# Mutating a minibinder against a glutaredoxin domain-containing protein

The target was a glutaredoxin domain-containing protein from Bacillota.

Target sequence: MKLIMYGTEICPDCVKAKEALMNSKDIELDYRNITDNTATLKEFLSYRDHDELFTQVKEDGRIGIPFFILEDGTKTLEISDFILLDTIEDDNTKNSCSIDGKGHC

Starting binder sequence: GDDDDDDDDDEFARELLRAVIRLAQQIKDDDKDDFEIVMRFLRLMFKEFNIEEILAQDDELMKMFIEAIRRYIKILG

Folding the sequences together gives this model.
């Protein structure tokens, strides 16, 4: 399954998500670092501008990363929406960026 | 210490700000669209974080930020 992820290595949640996805056997990760080049940043901001997924993010003043696009076009901010971990969910991922207690960067 | 452990968010914001300013430094002078994108992201960061306080505490980052703003004004002016 191909999966697009927008993030940055500065965000601890993004690092944890990237590691989990790279360890997943059936995922072909297309990781896009929004701080690496302006083309990637532009792509991310275009989604942030137009997708209702980011309505709450904008109200909260958050950036909205990590951001995931599934092969079928489903968009989500939560790795647990599409990765079923048989053993343990990584609940600590949300606490790595505790700016206002929401756990997102 | 009273001072620094209260603001773990400041370390994330400072590193992100540094990364975004470095991105601006890599943009060619004729790439106005790219500068607009970076400056818009900086505006997002000003809404989310206390960027003024971060810059006041980090002289090197302040110099990098001022240089980026001066280039932005020159390119769009």
């Amino acid at each position: 399954m191909k999966l697009i992820m927008y993030g940055t290595e500065i965000c601890p949640d993004c690092v944890k998500a990237k590691e989990a996805l790279m360890n997943s056997k059936d995922i072909e990760l297309d990781y896009r670092n929004i701080t690496d080049n302006t083309a990637t940043l532009k792509e991310f901001l275009s989604y942030r501008d137009h997708d209702e997924l980011f309505t709450q993010v904008k109200e909260d003043g958050r950036i909205g990363i990590p951001f995931f696009i599934l092969e079928d076009g489903t968009k989500t901010l939560e790795i647990s929406d599409f990765i079923l971990l048989d053993t343990i969910e990584d609940d600590n991922t949300k606490n790595s960026c505790s700016i206002d207690g929401k756990g997102h960067c | 210490g009273d001072d620094d452990d209260d603001d773990d968010d400041d370390e994330f914001a400072r590193e992100l700000l540094r990364a975004v300013i470095r991105l601006a430094q890599q943009i060619k002078d004729d790439d106005k669209d790219d500068f607009e994108i970076v400056m818009r992201f900086l505006r997002l960061m000003f809404k989310e974080f206390n960027i003024e306080e971060i810059l006041a505490q980090d002289d090197e980052l302040m110099k990098m930020f001022i240089e980026a703003i001066r280039r932005y004004i020159k390119i769009l002016g």

All structures and binding effects here were computed rather than measured, and may be mistaken.

## A19D, R40L, L44M and E48D

Together, A19D, R40L, L44M and E48D scored about level with the starting design, which remained the baseline. The binder sat differently, however. Its position 40 traded a salt bridge with target Asp49 for packing against Ile10, while Met44 and Asp48 lay by target Thr38. Binder Asp19 paired with target Lys42 but approached the like-charged Asp49. The new contacts may have roughly offset those lost.

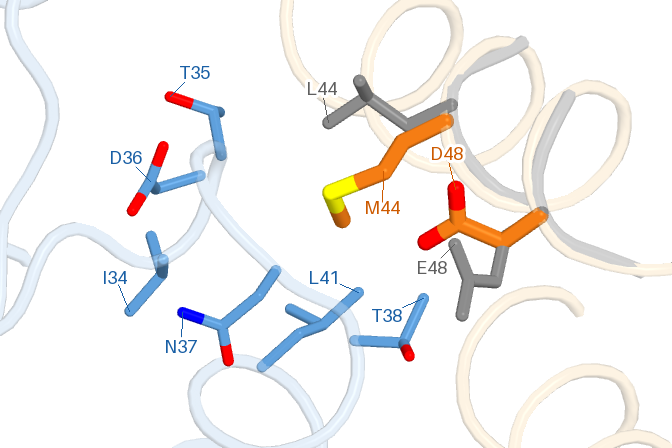
L44M and E48D near target Thr35, Thr38 and Leu41, with the old binder laid onto the new pose, old side chains gray, new ones orange and target residues blue. Each close-up shows one of several predicted models, with close polar atoms joined by dashes; the discussion ignores those that don't recur across predictions.

## E15S and D33W

With E15S and D33W, predicted affinity fell sharply, and no reliable binding pose emerged. Binder Glu15 had only grazed target Ile10, and binder Asp33 had no lasting partner, so the contacts did not explain the loss.

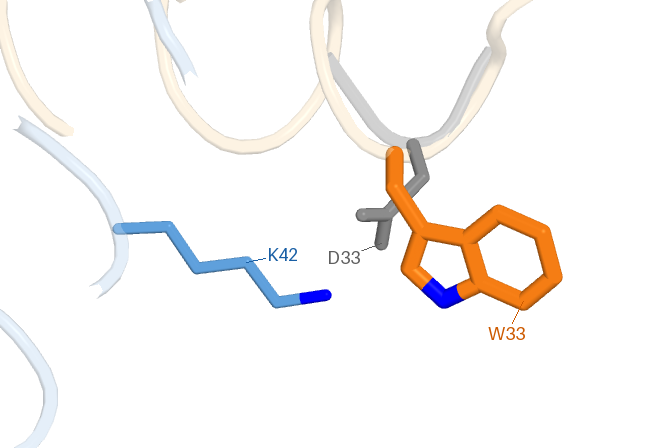
D33W near target Lys42, with the variant laid onto the earlier pose.

## A19W and L44Q

The variant carrying A19W and L44Q scored far below the baseline and could not be placed with confidence. Binder Ala19 had rested against target Thr35, and Leu44 against target Arg48. Tryptophan may have been too bulky, or glutamine too polar, but neither was tested alone.

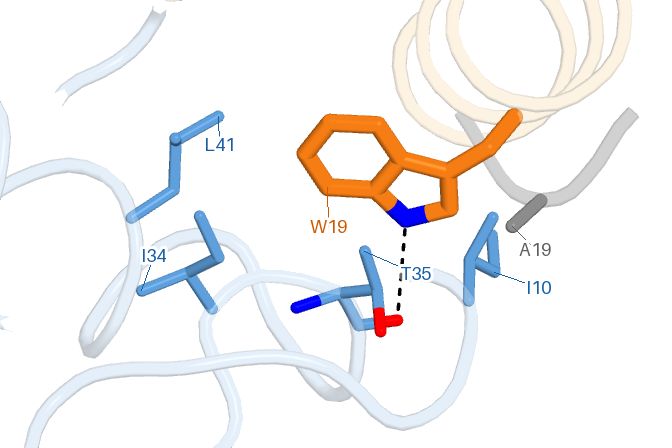
A19W with target Ile10, Ile34, Thr35 and Leu41.

## F41Y and L44E

Predicted affinity dropped steeply with F41Y and L44E, and the pose became uncertain. Binder Phe41 had nestled among target Ile34, Leu41 and Ile63. Burying a hydroxyl in that oily patch could have been costly, as could replacing the binder's neighboring Leu44 with a charged residue.

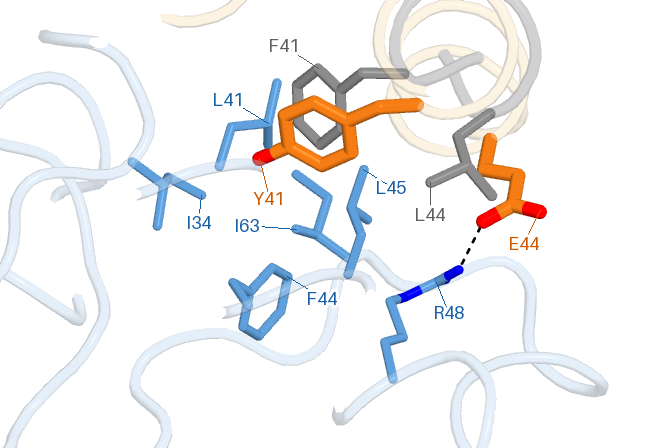
F41Y and L44E with target Ile34, Leu41, Arg48 and Ile63.

## R40L and F41Y

Combining R40L with F41Y gave a variant that scored far below the baseline, without a dependable pose. Leucine could not keep binder Arg40's salt bridge to target Asp49. The recurrence of F41Y cast suspicion on tyrosine, although it again had a companion mutation.

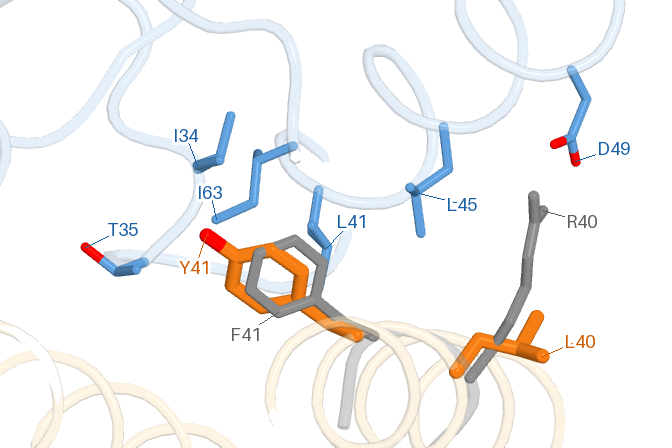
F41Y and R40L with target Leu41, Leu45, Asp49 and Ile63.

## A19K, R40K, F41W and E48V

Predicted affinity fell with A19K, R40K, F41W and E48V. Binder Lys40 kept the salt bridge to target Asp49, and Trp41 held the hydrophobic patch while reaching target Phe44 and Leu45. Binder Lys19 lay against target Ile10 and Thr35. Binder Val48 touched target Gly61 and Arg62 but lacked glutamate's hydrogen bond to the Arg62 backbone. Broader contact did not help here, and no single cause stood out.

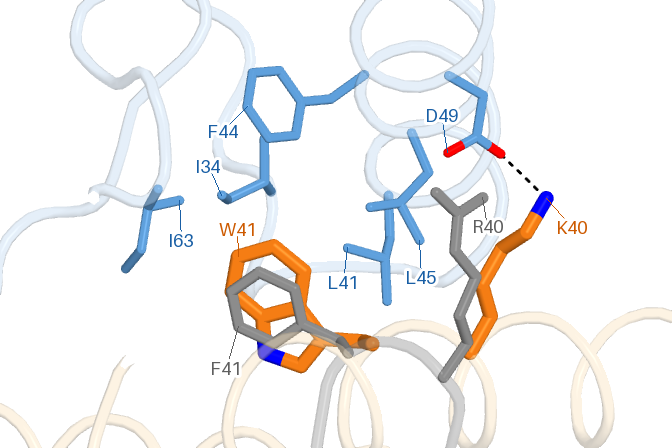
F41W and R40K with target Leu41, Phe44, Leu45 and Asp49.

## L16Y, Q26T, D34I and F49W

The set L16Y, Q26T, D34I and F49W scored far below the baseline, and its placement was unresolved. Isoleucine could not reproduce binder Asp34's hydrogen bond to target Thr38. Larger rings might also have crowded target Ile10, where binder Leu16 had packed, or target Ile63, which binder Phe49 had brushed. Binder Gln26 had made no stable contact.

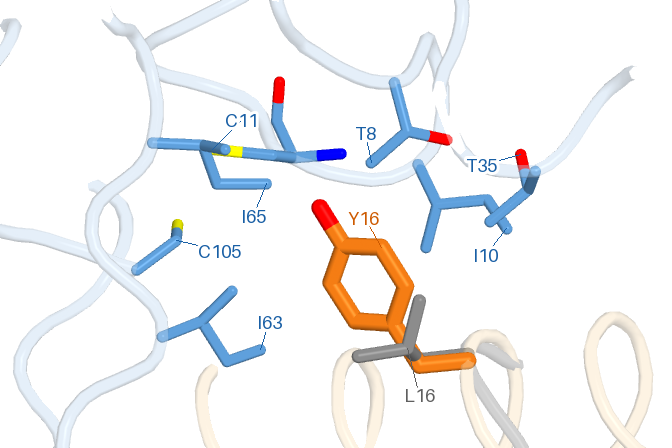
L16Y near target Thr8, Ile10 and Thr35, with the variant laid onto the earlier pose.

## F12I, D34N, I37F and L44F

A large fall in predicted affinity followed F12I, D34N, I37F and L44F, with no convincing pose. Each mutation altered a binder residue at the interface: Phe12 had met target Ile10, Cys11 and Cys105; Asp34, target Thr38; Ile37, target Leu41 and Lys42; and Leu44, target Arg48. The hydrophobic residues stayed hydrophobic, so altered shape or the lost aspartate charge may have mattered.

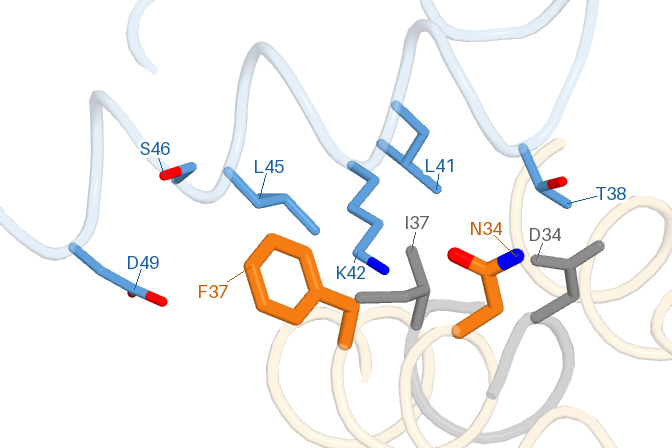
I37F and D34N with target Thr38, Leu41, Lys42 and Leu45.

## K47R

K47R left predicted affinity essentially unchanged and was not kept. Neither lysine nor arginine at this position on the binder's second helix engaged the target steadily, and the swap preserved the positive charge.

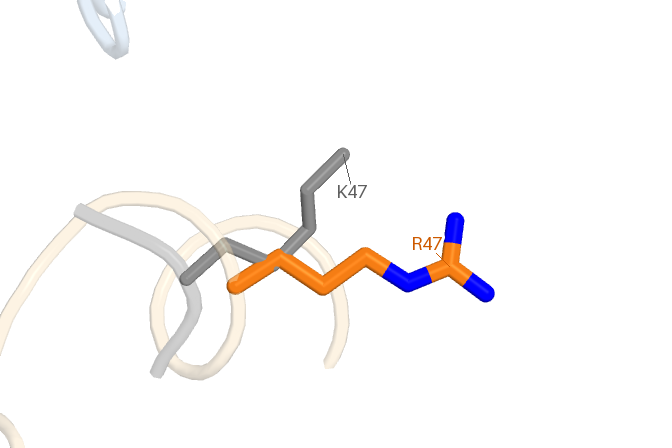
K47R, with no target residue close enough to draw.

## D9Y

D9Y scored about even with the baseline and was set aside. Replacing an acid with an aromatic ring was a substantial chemical change, but neither side chain found a steady target partner from this spot early in the binder's first helix.

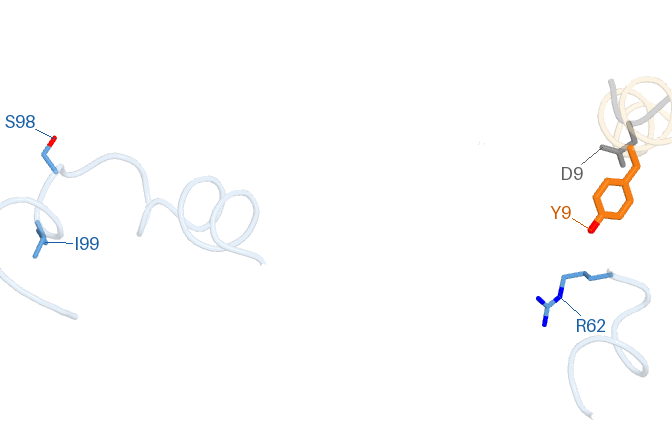
D9Y with target Arg62, Ser98 and Ile99.

## D8P

Predicted affinity held steady with D8P, so the starting design stayed the baseline. Binder position 8 had no persistent contact before or after. Proline usually disrupts helices, but was perhaps tolerated so near the start of one.

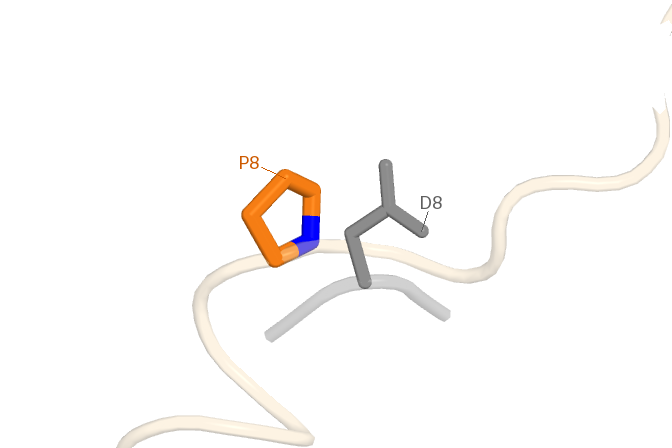
D8P, with no target residue within drawing range.

## E48R

With E48R, predicted affinity rose, and this variant became the baseline. Binder Glu48 had packed against target Gly61 and hydrogen-bonded to the backbone of Arg62, whereas arginine only skimmed both. Direct contacts therefore did not explain the gain. One possibility was that a positive charge better suited the neighborhood of target Asp60.

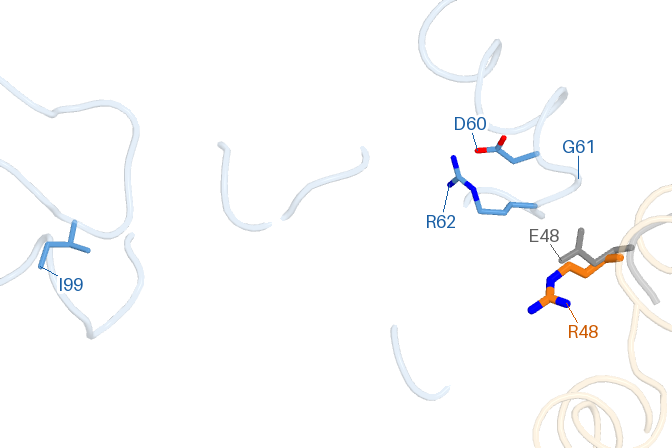
E48R with target Asp60, Gly61, Arg62 and Ile99.

## E15S, I27M, V38A and F41I

Adding E15S, I27M, V38A and F41I produced a variant that scored far below the new baseline. The binder shifted, leaving none of the mutated residues in steady contact. Binder Ile27 had leaned on target Thr38, and Phe41 on target Ile34, Leu41, Leu45 and Ile63. Losing that ring was a plausible cause, though not an isolated one.

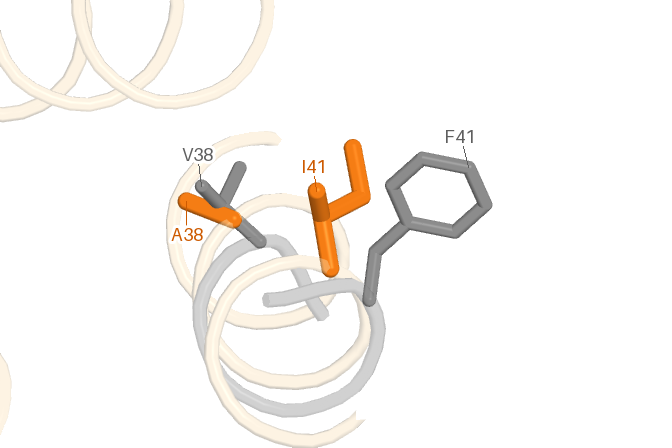
F41I and V38A, with the old binder laid onto the new pose and no target residue close enough to draw.

## D34L

D34L alone made predicted affinity fall sharply. Leucine still packed against target Thr38, but could not accept the hydrogen bond that binder Asp34 had formed there. This suggested that the site needed a polar partner, and it offered a possible reason for the earlier loss involving D34I.

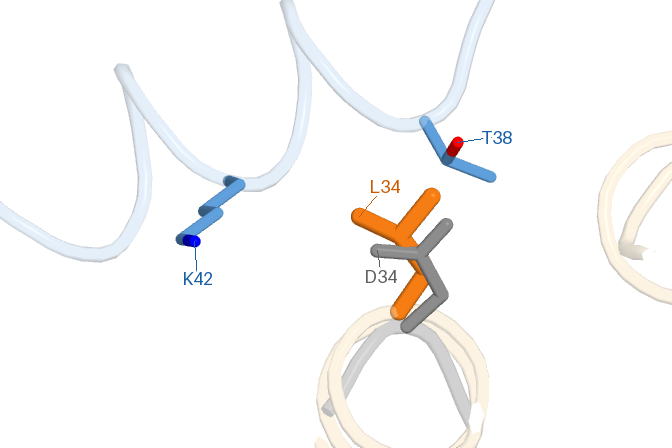
D34L with target Thr38 and Lys42.

## A13G and L16M

The pair A13G and L16M scored above the baseline, and both were carried forward with E48R. Binder Met16 kept leucine's contact with target Ile10 and also reached Thr35, while binder position 13 remained out of contact. Target Ile63 gained binder Met45 and Arg48 as partners and lost binder Phe41. Methionine's longer, flexible chain may have fitted better, but its effect was not separated from glycine's.

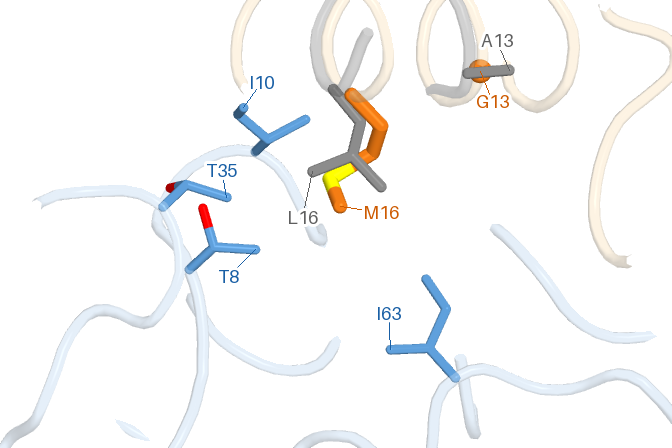
L16M and A13G near target Thr8, Ile10, Thr35 and Ile63, with the old binder laid onto the new pose.

## D9Y, F12Y, L44I and I69M

Predicted affinity rose with D9Y, F12Y, L44I and I69M, and all four joined the baseline. Binder Tyr12 retained target Ile10 and Cys11, exchanging Cys105 for Pro12. Binder Ile44 kept target Arg48 and added Ile63, which also picked up binder Phe41 and Phe49 while releasing Met45. Binder positions 9 and 69 made no steady contact, and D9Y alone had been neutral. Repacking around positions 12 and 44 was thus the likelier explanation, though neither mutation was tested singly.

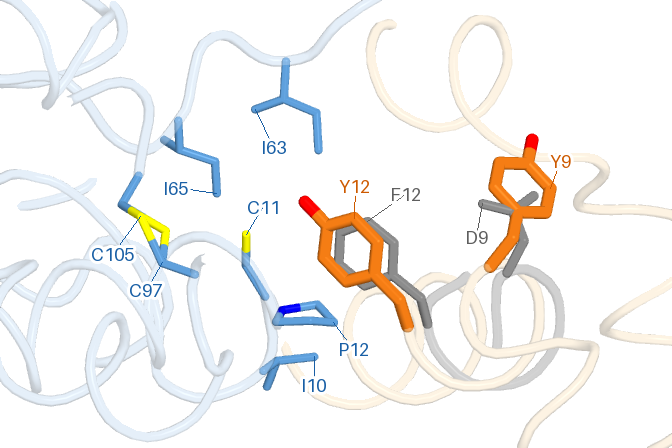
F12Y and D9Y with target Ile10, Cys11, Pro12 and Cys105.

## K28P and K74R

K28P with K74R scored on a par with the baseline, and neither was retained. Binder position 28 lay in a loop and position 74 in the fourth helix, and neither held on to the target before or after.

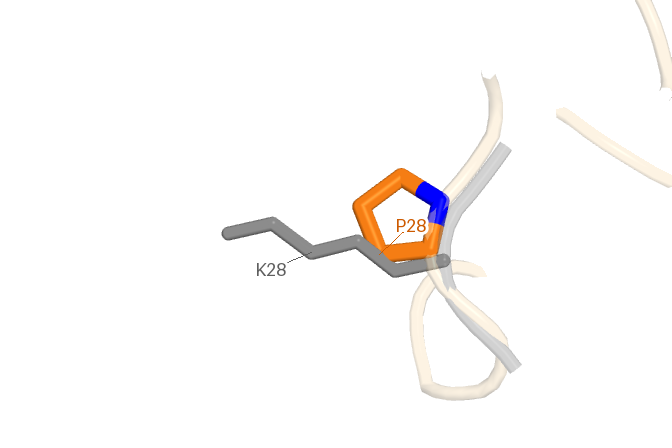
K28P, with no target residue near enough to show.

## F41E

Predicted affinity fell steeply with F41E. Binder Glu41 formed a salt bridge with target Arg48 and still touched Leu45, but gave up target Ile34, Leu41 and Ile63. Binder Ile44 and Arg48 also lost their packing. Even another new salt bridge, from binder Asp34 to target Lys42, did not compensate, suggesting that hydrophobic burial mattered more here than charge pairing.

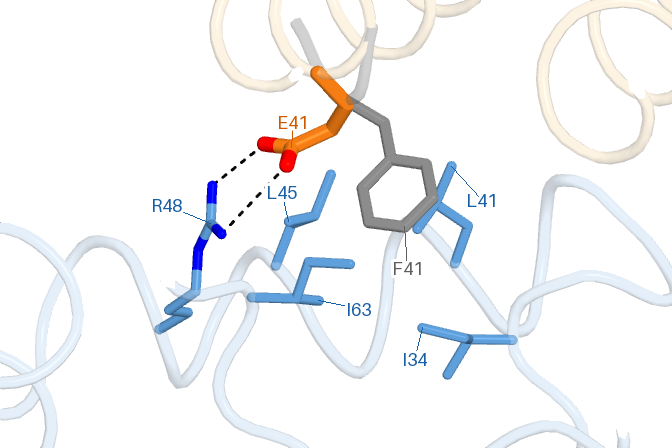
F41E with target Ile34, Leu41, Leu45, Arg48 and Ile63.

## I37M, F41Y, I44T and F49W

The variant with I37M, F41Y, I44T and F49W scored far below the baseline. Binder Tyr41 hydrogen-bonded to the backbone of target Ile63, Thr44 bonded to target Arg48, and Trp49 stayed against target Ile63. However, binder position 41 lost target Ile34, position 37 lost target Leu41, and Asp34 lost its hydrogen bond to target Thr38. The new bonds may not have repaid those losses and the cost of stripping water from the hydroxyls.

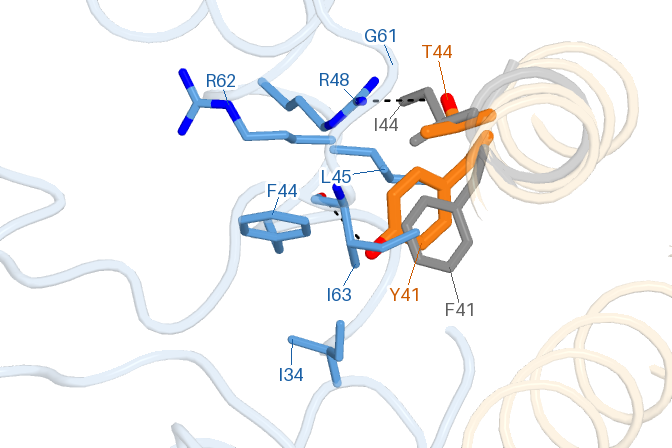
F41Y and I44T near target Ile34, Leu45, Arg48 and Ile63, with the old binder laid onto the new pose.

## The resulting design

The best design carried D9Y, F12Y, A13G, L16M, L44I, E48R and I69M. It scored far above the start, and its interface was predicted with confidence.

Final binder sequence: GDDDDDDDYDEYGREMLRAVIRLAQQIKDDDKDDFEIVMRFLRIMFKRFNIEEILAQDDELMKMFIEAMRRYIKILG

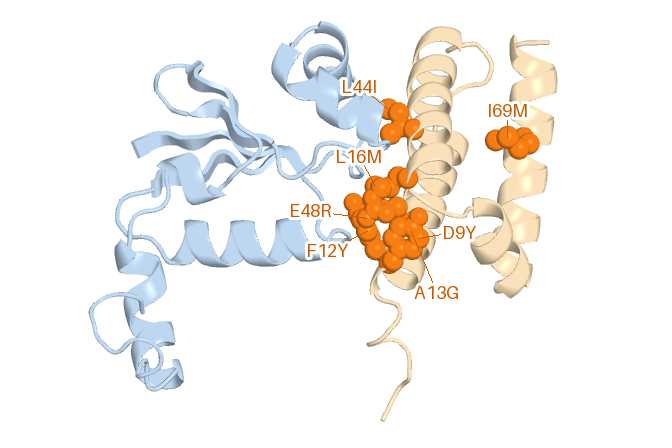
The whole final complex, with the target pale blue, the binder pale orange and side chains that differ from the start as orange spheres.

## What this target wants from a binder

The predictions favored phenylalanine at binder position 41, against target Ile34, Leu41, Leu45 and Ile63, and aspartate at position 34, hydrogen-bonded to target Thr38. Single mutations supported both choices, as well as arginine over glutamate at binder position 48.

Around these, the favored design placed binder Ile44, Arg48 and Phe49 on target Ile63, set Ile37 against target Leu41 and Lys42, and paired a positive Arg40 with target Asp49. On the binder's first helix, aromatic Tyr12 and flexible Met16 covered the target's Ile10 loop, while small Ala19 and hydrophobic Leu23 met target Thr35. Apart from Arg48, these choices rested on contacts or combined mutations and were less certain.

The predictions argued against an acid at binder position 41 or leucine at position 34. Every variant replacing either residue scored below its baseline, even when it gained salt bridges or hydrogen bonds. They favored keeping the hydrophobic patch covered by a nonpolar ring and giving target Thr38 a hydrogen-bonding partner.